User: How does a small helical binder grip a surface made mostly of loops, where greasy side chains sit among acidic ones and exposed backbone? My target is an archaeal CoF synthetase, and the binder has 79 residues.

Target: MELLTFPLRERFITISSALYPEGISEINKVVLAIVPHDYESLTPVEDVMSICKCEKSLVFMTAARKYKMKDLGDFYLFMSAGIGRSGEHAGRTINVGVFLRRNASINAMVDMVRTITEAKCSFLMKMGITGTASDATAVGISGGKREDFMGPSTEIGKMVSREVIRTLAELLEG

Starting binder: STPLEQLRAIVAKYSLQLAQRPKSDWKGNYAILQRALDDLEALAKANPGDPDIQVKIRQVQRAASNMQAKIREAHPGDN

This is the structural model for those sequences.
């Protein structure tokens, strides 16, 4: 198991379906746990924690070796995507984290989860990629301009959607 | 025994069973994960609202889903 750490300059109140943490939590870094393809465990969180001090960390787990972290000013974007060299069964493991320099309600954060998912899935469908499963999606807020809505048609939703698609395309091409 | 002790016992039992099998035995390993889920769900029913049990169920469900996807890739004629 190899751990890659991506620090965030701010603390983010985060909701996610990531491996860790459970529930609404404050984080200041993203950790990508890269595992062998044959990795299986009933104790995946304990396995990660035996190697790192992952306090205030959002932990994604993947067998994929393609990842990217971007600081885009308005938000951080983290993505990892698993694609075979021959293009077969691409996108089985796609982790996405968006950490916004915004204030927002929990309802708006749920809207952003939908926005990210819609952008990712629409791109994968256009590429003819089927049978994919997103491993995890994360949305964080830190403060600043208040966003009452973060759906796909909002200004912030459009900004995130474009960058999700762009970054996924970059990971799939390499 | 306490619910936490029972949770740990379930995890230890099935972790041992996984360790005793070849990692390439995807169907056998999937069956182990499904039996672990059966025992965890029974424990959850006996202890409603216990967050440690619910978190473990989600972790094992994720592992089972990943294993099922590997099985499906090995048999690409099956939808």
């Amino acid at each position: 198991m190899e751990l890659l750490t991506f620090p965030l300059r701010e603390r983010f109140i985060t909701i996610s379906s990531a491996l860790y943490p459970e529930g609404i939590s404050e984080i200041n870094k993203v950790v990508l746990a890269i595992v062998p393809h044959d990795y299986e465990s009933l104790t995946p969180v304990e396995d990660v924690m035996s190697i790192c001090k992952c306090e205030k960390s959002l932990v994604f787990m993947t067998a994929a070796r393609k990842y990217k972290m971007k600081d885009l000013g308005d938000f951080y974007l983290f993505m990892s995507a698993g694609i075979g060299r021959s293009g077969e069964h691409a996108g089985r493991t796609i982790n996405v984290g968006v950490f916004l320099r915004r204030n927002a309600s929990i309802n708006a954060m749920v809207d952003m989860v939908r926005t990210i998912t819609e952008a990712k899935c629409s791109f994968l469908m256009k590429m003819g990629i089927t049978g994919t499963a997103s491993d995890a999606t994360a949305v964080g807020i830190s403060g600043g301009k208040r966003e009452d809505f973060m759906g796909p048609s909002t200004e912030i939703g459009k900004m995130v959607s474009r960058e999700v698609i762009r970054t996924l395309a970059e990971l799939l091409e390499g | 025994s306490t619910p936490l002790e029972q949770l740990r016992a379930i995890v230890a039992k099935y972790s041992l069973q996984l360790a005793q099998r070849p990692k390439s035995d995807w169907k056998g390993n999937y069956a182990i994960l499904q039996r672990a889920l059966d025992d965890l769900e029974a424990l959850a029913k006996a202890n409603p609202g216990d967050p440690d049990i619910q978190v473990k169920i989600r972790q094992v469900q994720r592992a089972a889903s990943n294993m099922q996807a590997k099985i499906r890739e090995a048999h690409p004629g099956d939808n």

Model: It has to cover the greasy parts while replacing the water that polar groups give up. All structures and outcomes here are computed, with no assay behind them. Each mutant is compared with the parent, the best design so far.

User: Binder S15 grazes target L42, while binder K70 rests against target H37 and hydrogen-bonds to its backbone. Does predicted binding drop with S15N plus K70R?

Model: Yes, it drops. N15 contacts target L42 and bonds to its backbone. R70 keeps the backbone bond and pairs with target E40, but binder W26 leaves target H37. This pair alone cannot show which substitution costs.

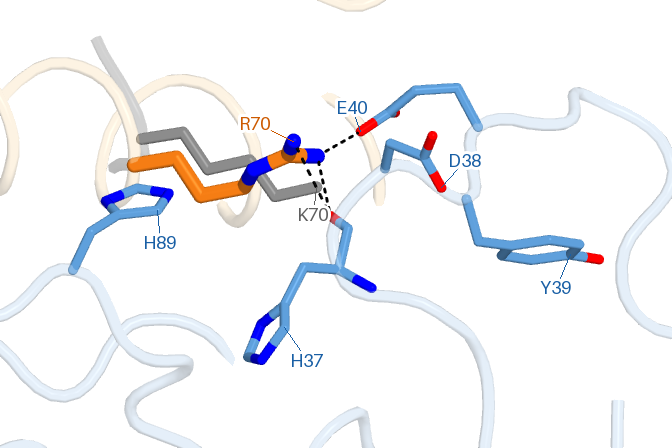
K70R near target H37 and E40, with the old side chain gray, the new one orange and target residues blue. Dashes in these pictures mark polar contacts in a single prediction; only those that persist from model to model count as bonds in the text.

User: What is the likely effect of S15W, replacing that same serine beside target L42?

Model: Likely a large loss in binding. No reliable pose emerges, perhaps because tryptophan is too bulky here.

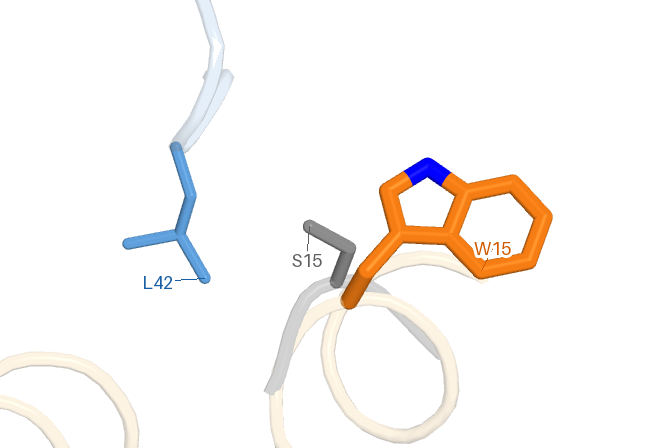
S15W laid onto the parent's pose, beside target L42.

User: Binder V60 touches target L42, and binder E73 forms a salt bridge with target R92. Would V60I with E73Q beat the parent?

Model: Probably not; it is predicted to fall far short, with no dependable docking. Crowding or the lost charge pair could each be responsible.

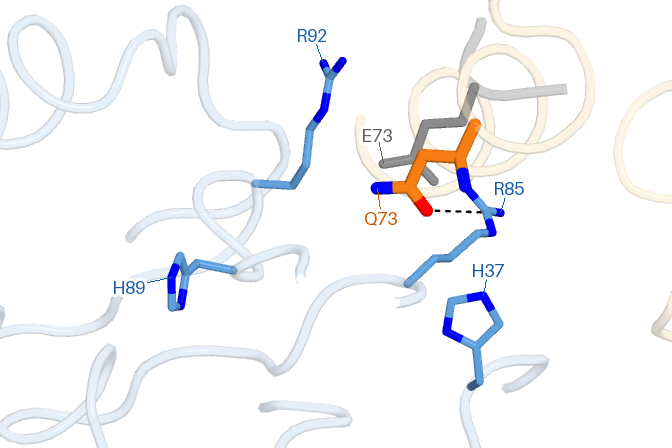
E73Q near target H89 and R92.

User: Binder R58 pairs with target E22. Does R58L lower predicted binding?

Model: Yes, sharply, and the binder's placement becomes uncertain. Leucine offers neither charge nor hydrogen bonds, which this polar spot probably needs.

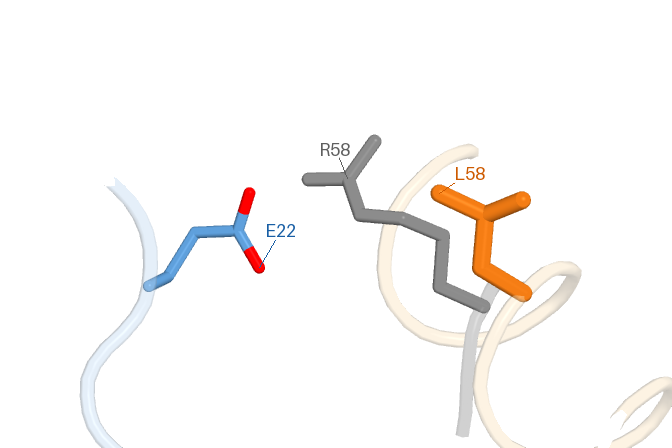
R58L beside target E22.

User: Binder K23, in a loop, lies against target D38. What should I expect from K23E?

Model: A large predicted loss, with no convincing pose. Glutamate plausibly repels target D38 and nearby E40.

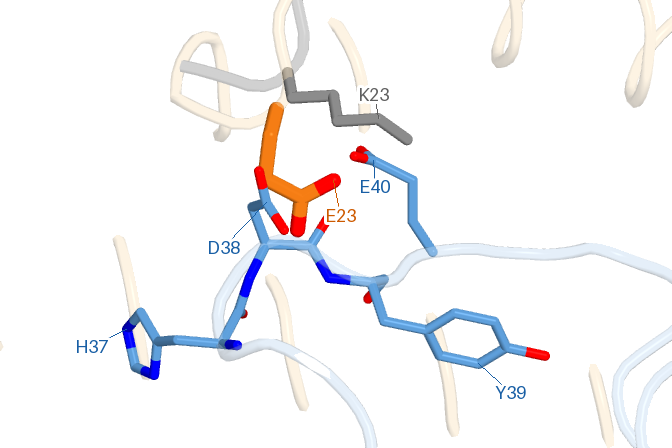
K23E laid onto the parent's pose, near target D38 and E40.

User: Would K70R alone, replacing the lysine on target H37, outdo the parent?

Model: Most likely, yes, and it becomes the parent. R70 bonds to the backbone of target H37 and Y39, touches D38 and pairs with E40, although binder R58 and E73 lose their salt bridges. Arginine's extra hydrogen-bond donors may help. This also points to S15N as the earlier liability.

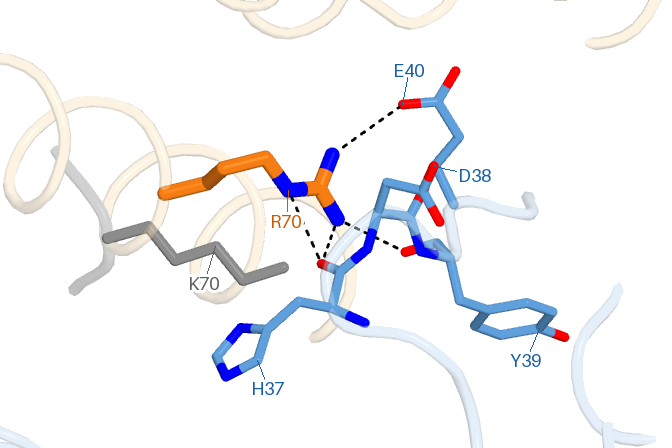
K70R beside target H37, D38, Y39 and E40.

User: Binder W26 has no lasting target contact in this parent. Does W26H weaken predicted binding?

Model: No, it stays about level, so the parent stands. H26 makes no lasting contact either. Binder L18 and L33 slip off target L42 at little apparent cost.

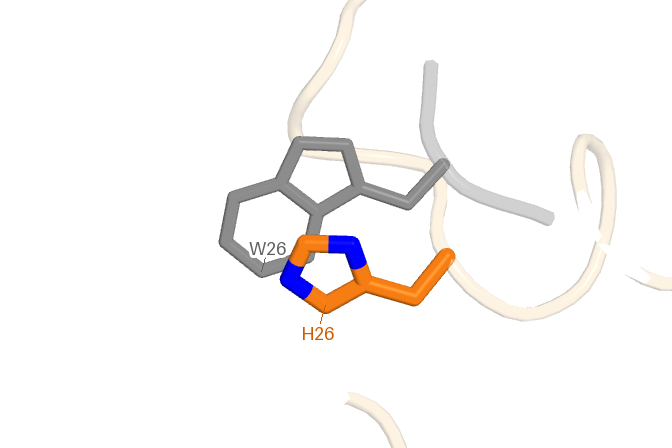
W26H, with no target residue close enough to draw.

User: Binder Y14 only brushes target L42. What is Y14A likely to do?

Model: Likely cause a large loss in binding. A14 still brushes target L42, but binder V60 loses hold of it. The tyrosine may brace the binder's helices, which direct contacts would not reveal.

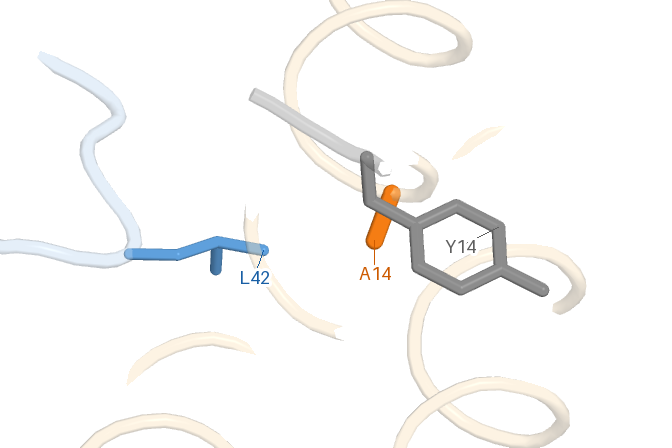
Y14A near target L42.

User: Binder R58 now lies against target S17 and bonds to its backbone. Would R58H come out ahead?

Model: Probably not; predicted binding falls short. H58 bonds to the backbone of target A18 instead, and the pose shifts, adding contacts elsewhere. As with leucine, losing arginine's reach and charge seems costly.

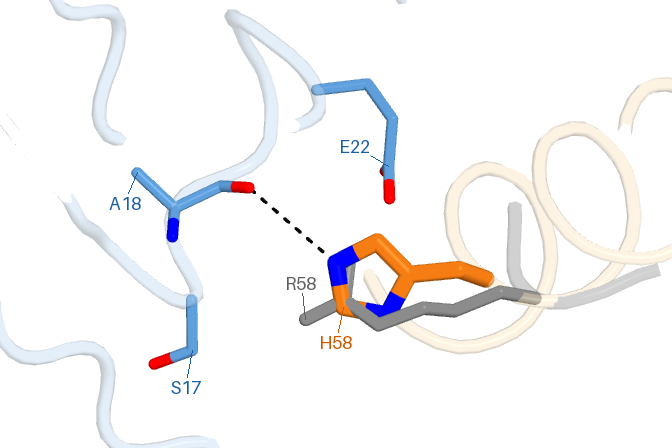
R58H near target S17, A18 and E22.

User: Binder Q59 sits against target P44. Does predicted binding fall with Q59M?

Model: Yes, steeply. M59 touches both target P44 and V45, a seemingly good hydrophobic match, so the contacts do not explain the loss.

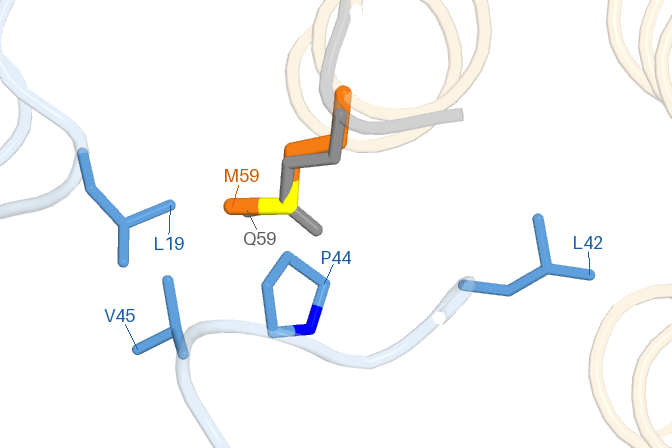
Q59M beside target P44 and V45.

User: Binder R70 engages the target loop from H37 to E40. What is the likely effect of R70E?

Model: Likely no real change in binding, and R70 stays. The binder repositions, leaving E70 just grazing target A133 and S134. Some contacts with target L42 vanish, while binder R8 and R58 pair with target E46 and E22. These may compensate, so arginine's loop contacts look replaceable.

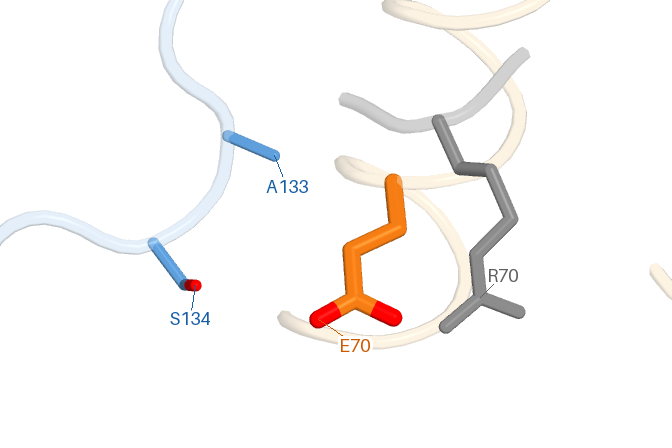
R70E near target A133 and S134, with the old binder laid onto the new pose.

User: If Q59W replaced the glutamine on target P44, would it beat the parent?

Model: Probably not; weaker binding is predicted. W59 lies against target A18 and L19 instead, and binder L33 leaves target L42. Both hydrophobic replacements lose, hinting that glutamine's polar tip matters.

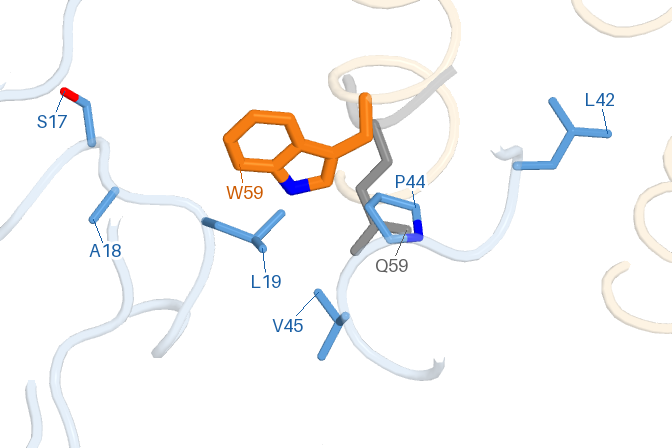
Q59W among target A18, L19, P44 and V45.

User: Binder A19 makes no lasting contact, and binder N29 skims target E40. Does A19K with N29T reduce predicted binding?

Model: No, it rises, and both are carried forward. T29 settles against target E40, while K19 has no regular partner. Binder R21 gains contacts with target D38 and E40, and binder L18 with target S41. The loop may be better seated, but neither substitution can take sole credit.

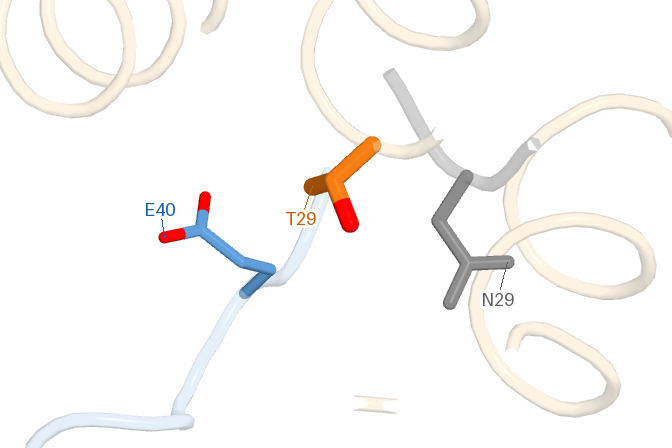
N29T beside target E40.

User: Binder A63 lightly touches target E40. What would A63Q likely do?

Model: Likely weaken binding. Q63 bonds to the backbone of target S41 and touches L42 and P44, but the pose shifts, and binder L18 and R21 lose contacts along that loop. The longer side chain may push its neighbors away.

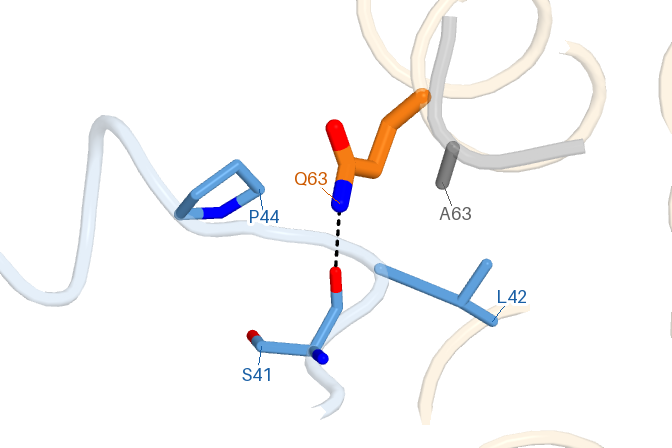
A63Q near target S41, L42 and P44, with the old binder laid onto the new pose.

User: Binder E41 has no stable target contact. Would E41D improve on the parent?

Model: Most likely, yes, so it is kept. D41 has no stable contact either, but the pose moves. Binder R21 and R58 form salt bridges with target E40 and E22, and binder V11 meets target T43, while some loop contacts go. The benefit seems indirect, and its cause is unclear.

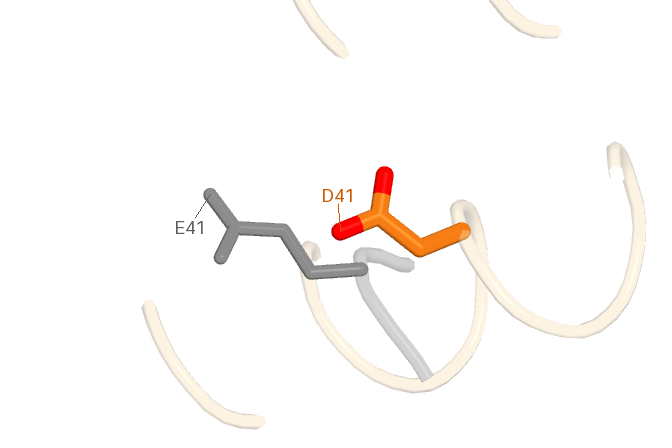
E41D, with no target residue near enough to show.

User: Binder Y14 grazes target L42, and binder R62 bonds to the backbone of target S17 and A18. Does Y14L with R62Y lower predicted binding?

Model: Yes, greatly, leaving no trustworthy pose. Losing the tyrosine's possible bracing or the arginine's hydrogen bonds could each explain it.

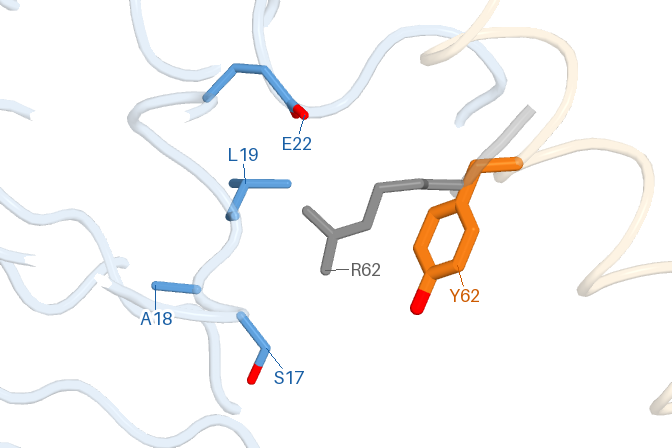
R62Y near target S17, A18, L19 and E22.

User: Which design is best overall, and what does this target want?

Model: The best carries A19K, N29T, E41D and K70R. It is predicted to bind far better than the start, with a confidently modelled interface.

Final binder: STPLEQLRAIVAKYSLQLKQRPKSDWKGTYAILQRALDDLDALAKANPGDPDIQVKIRQVQRAASNMQARIREAHPGDN

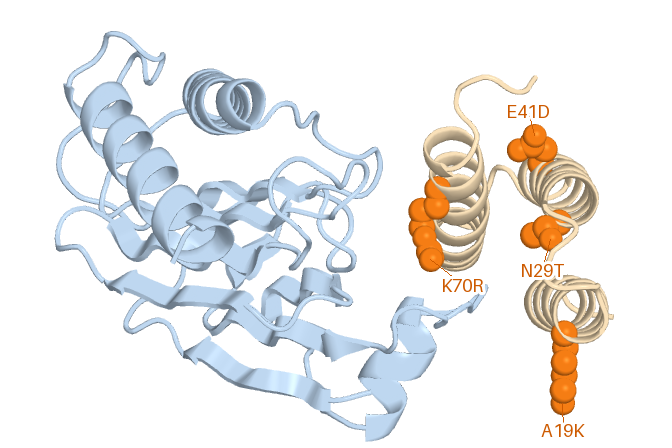
The final complex, with the target pale blue, the binder pale orange and the changed side chains as orange spheres.

The predictions favor a hydrophobic center with charged edges. Binder L18, A63 and M67 cover target L42, with A63 also against P44, and binder V11 meets target T43. Around them, binder R21 and R58 pair with target E40 and E22, binder R62 bonds to the target's S17 and A18 backbone, and binder E73 meets target T132 and A133. R70 helps when introduced, but is not among the final pose's main contacts.

On the binder, the predictions favor keeping arginine at 58, glutamine at 59 beside target V45, tyrosine at 14, and small residues at 15 and 63. They argue against an acid at 23, greasy replacements at 59, and adding bulk merely to gain contacts.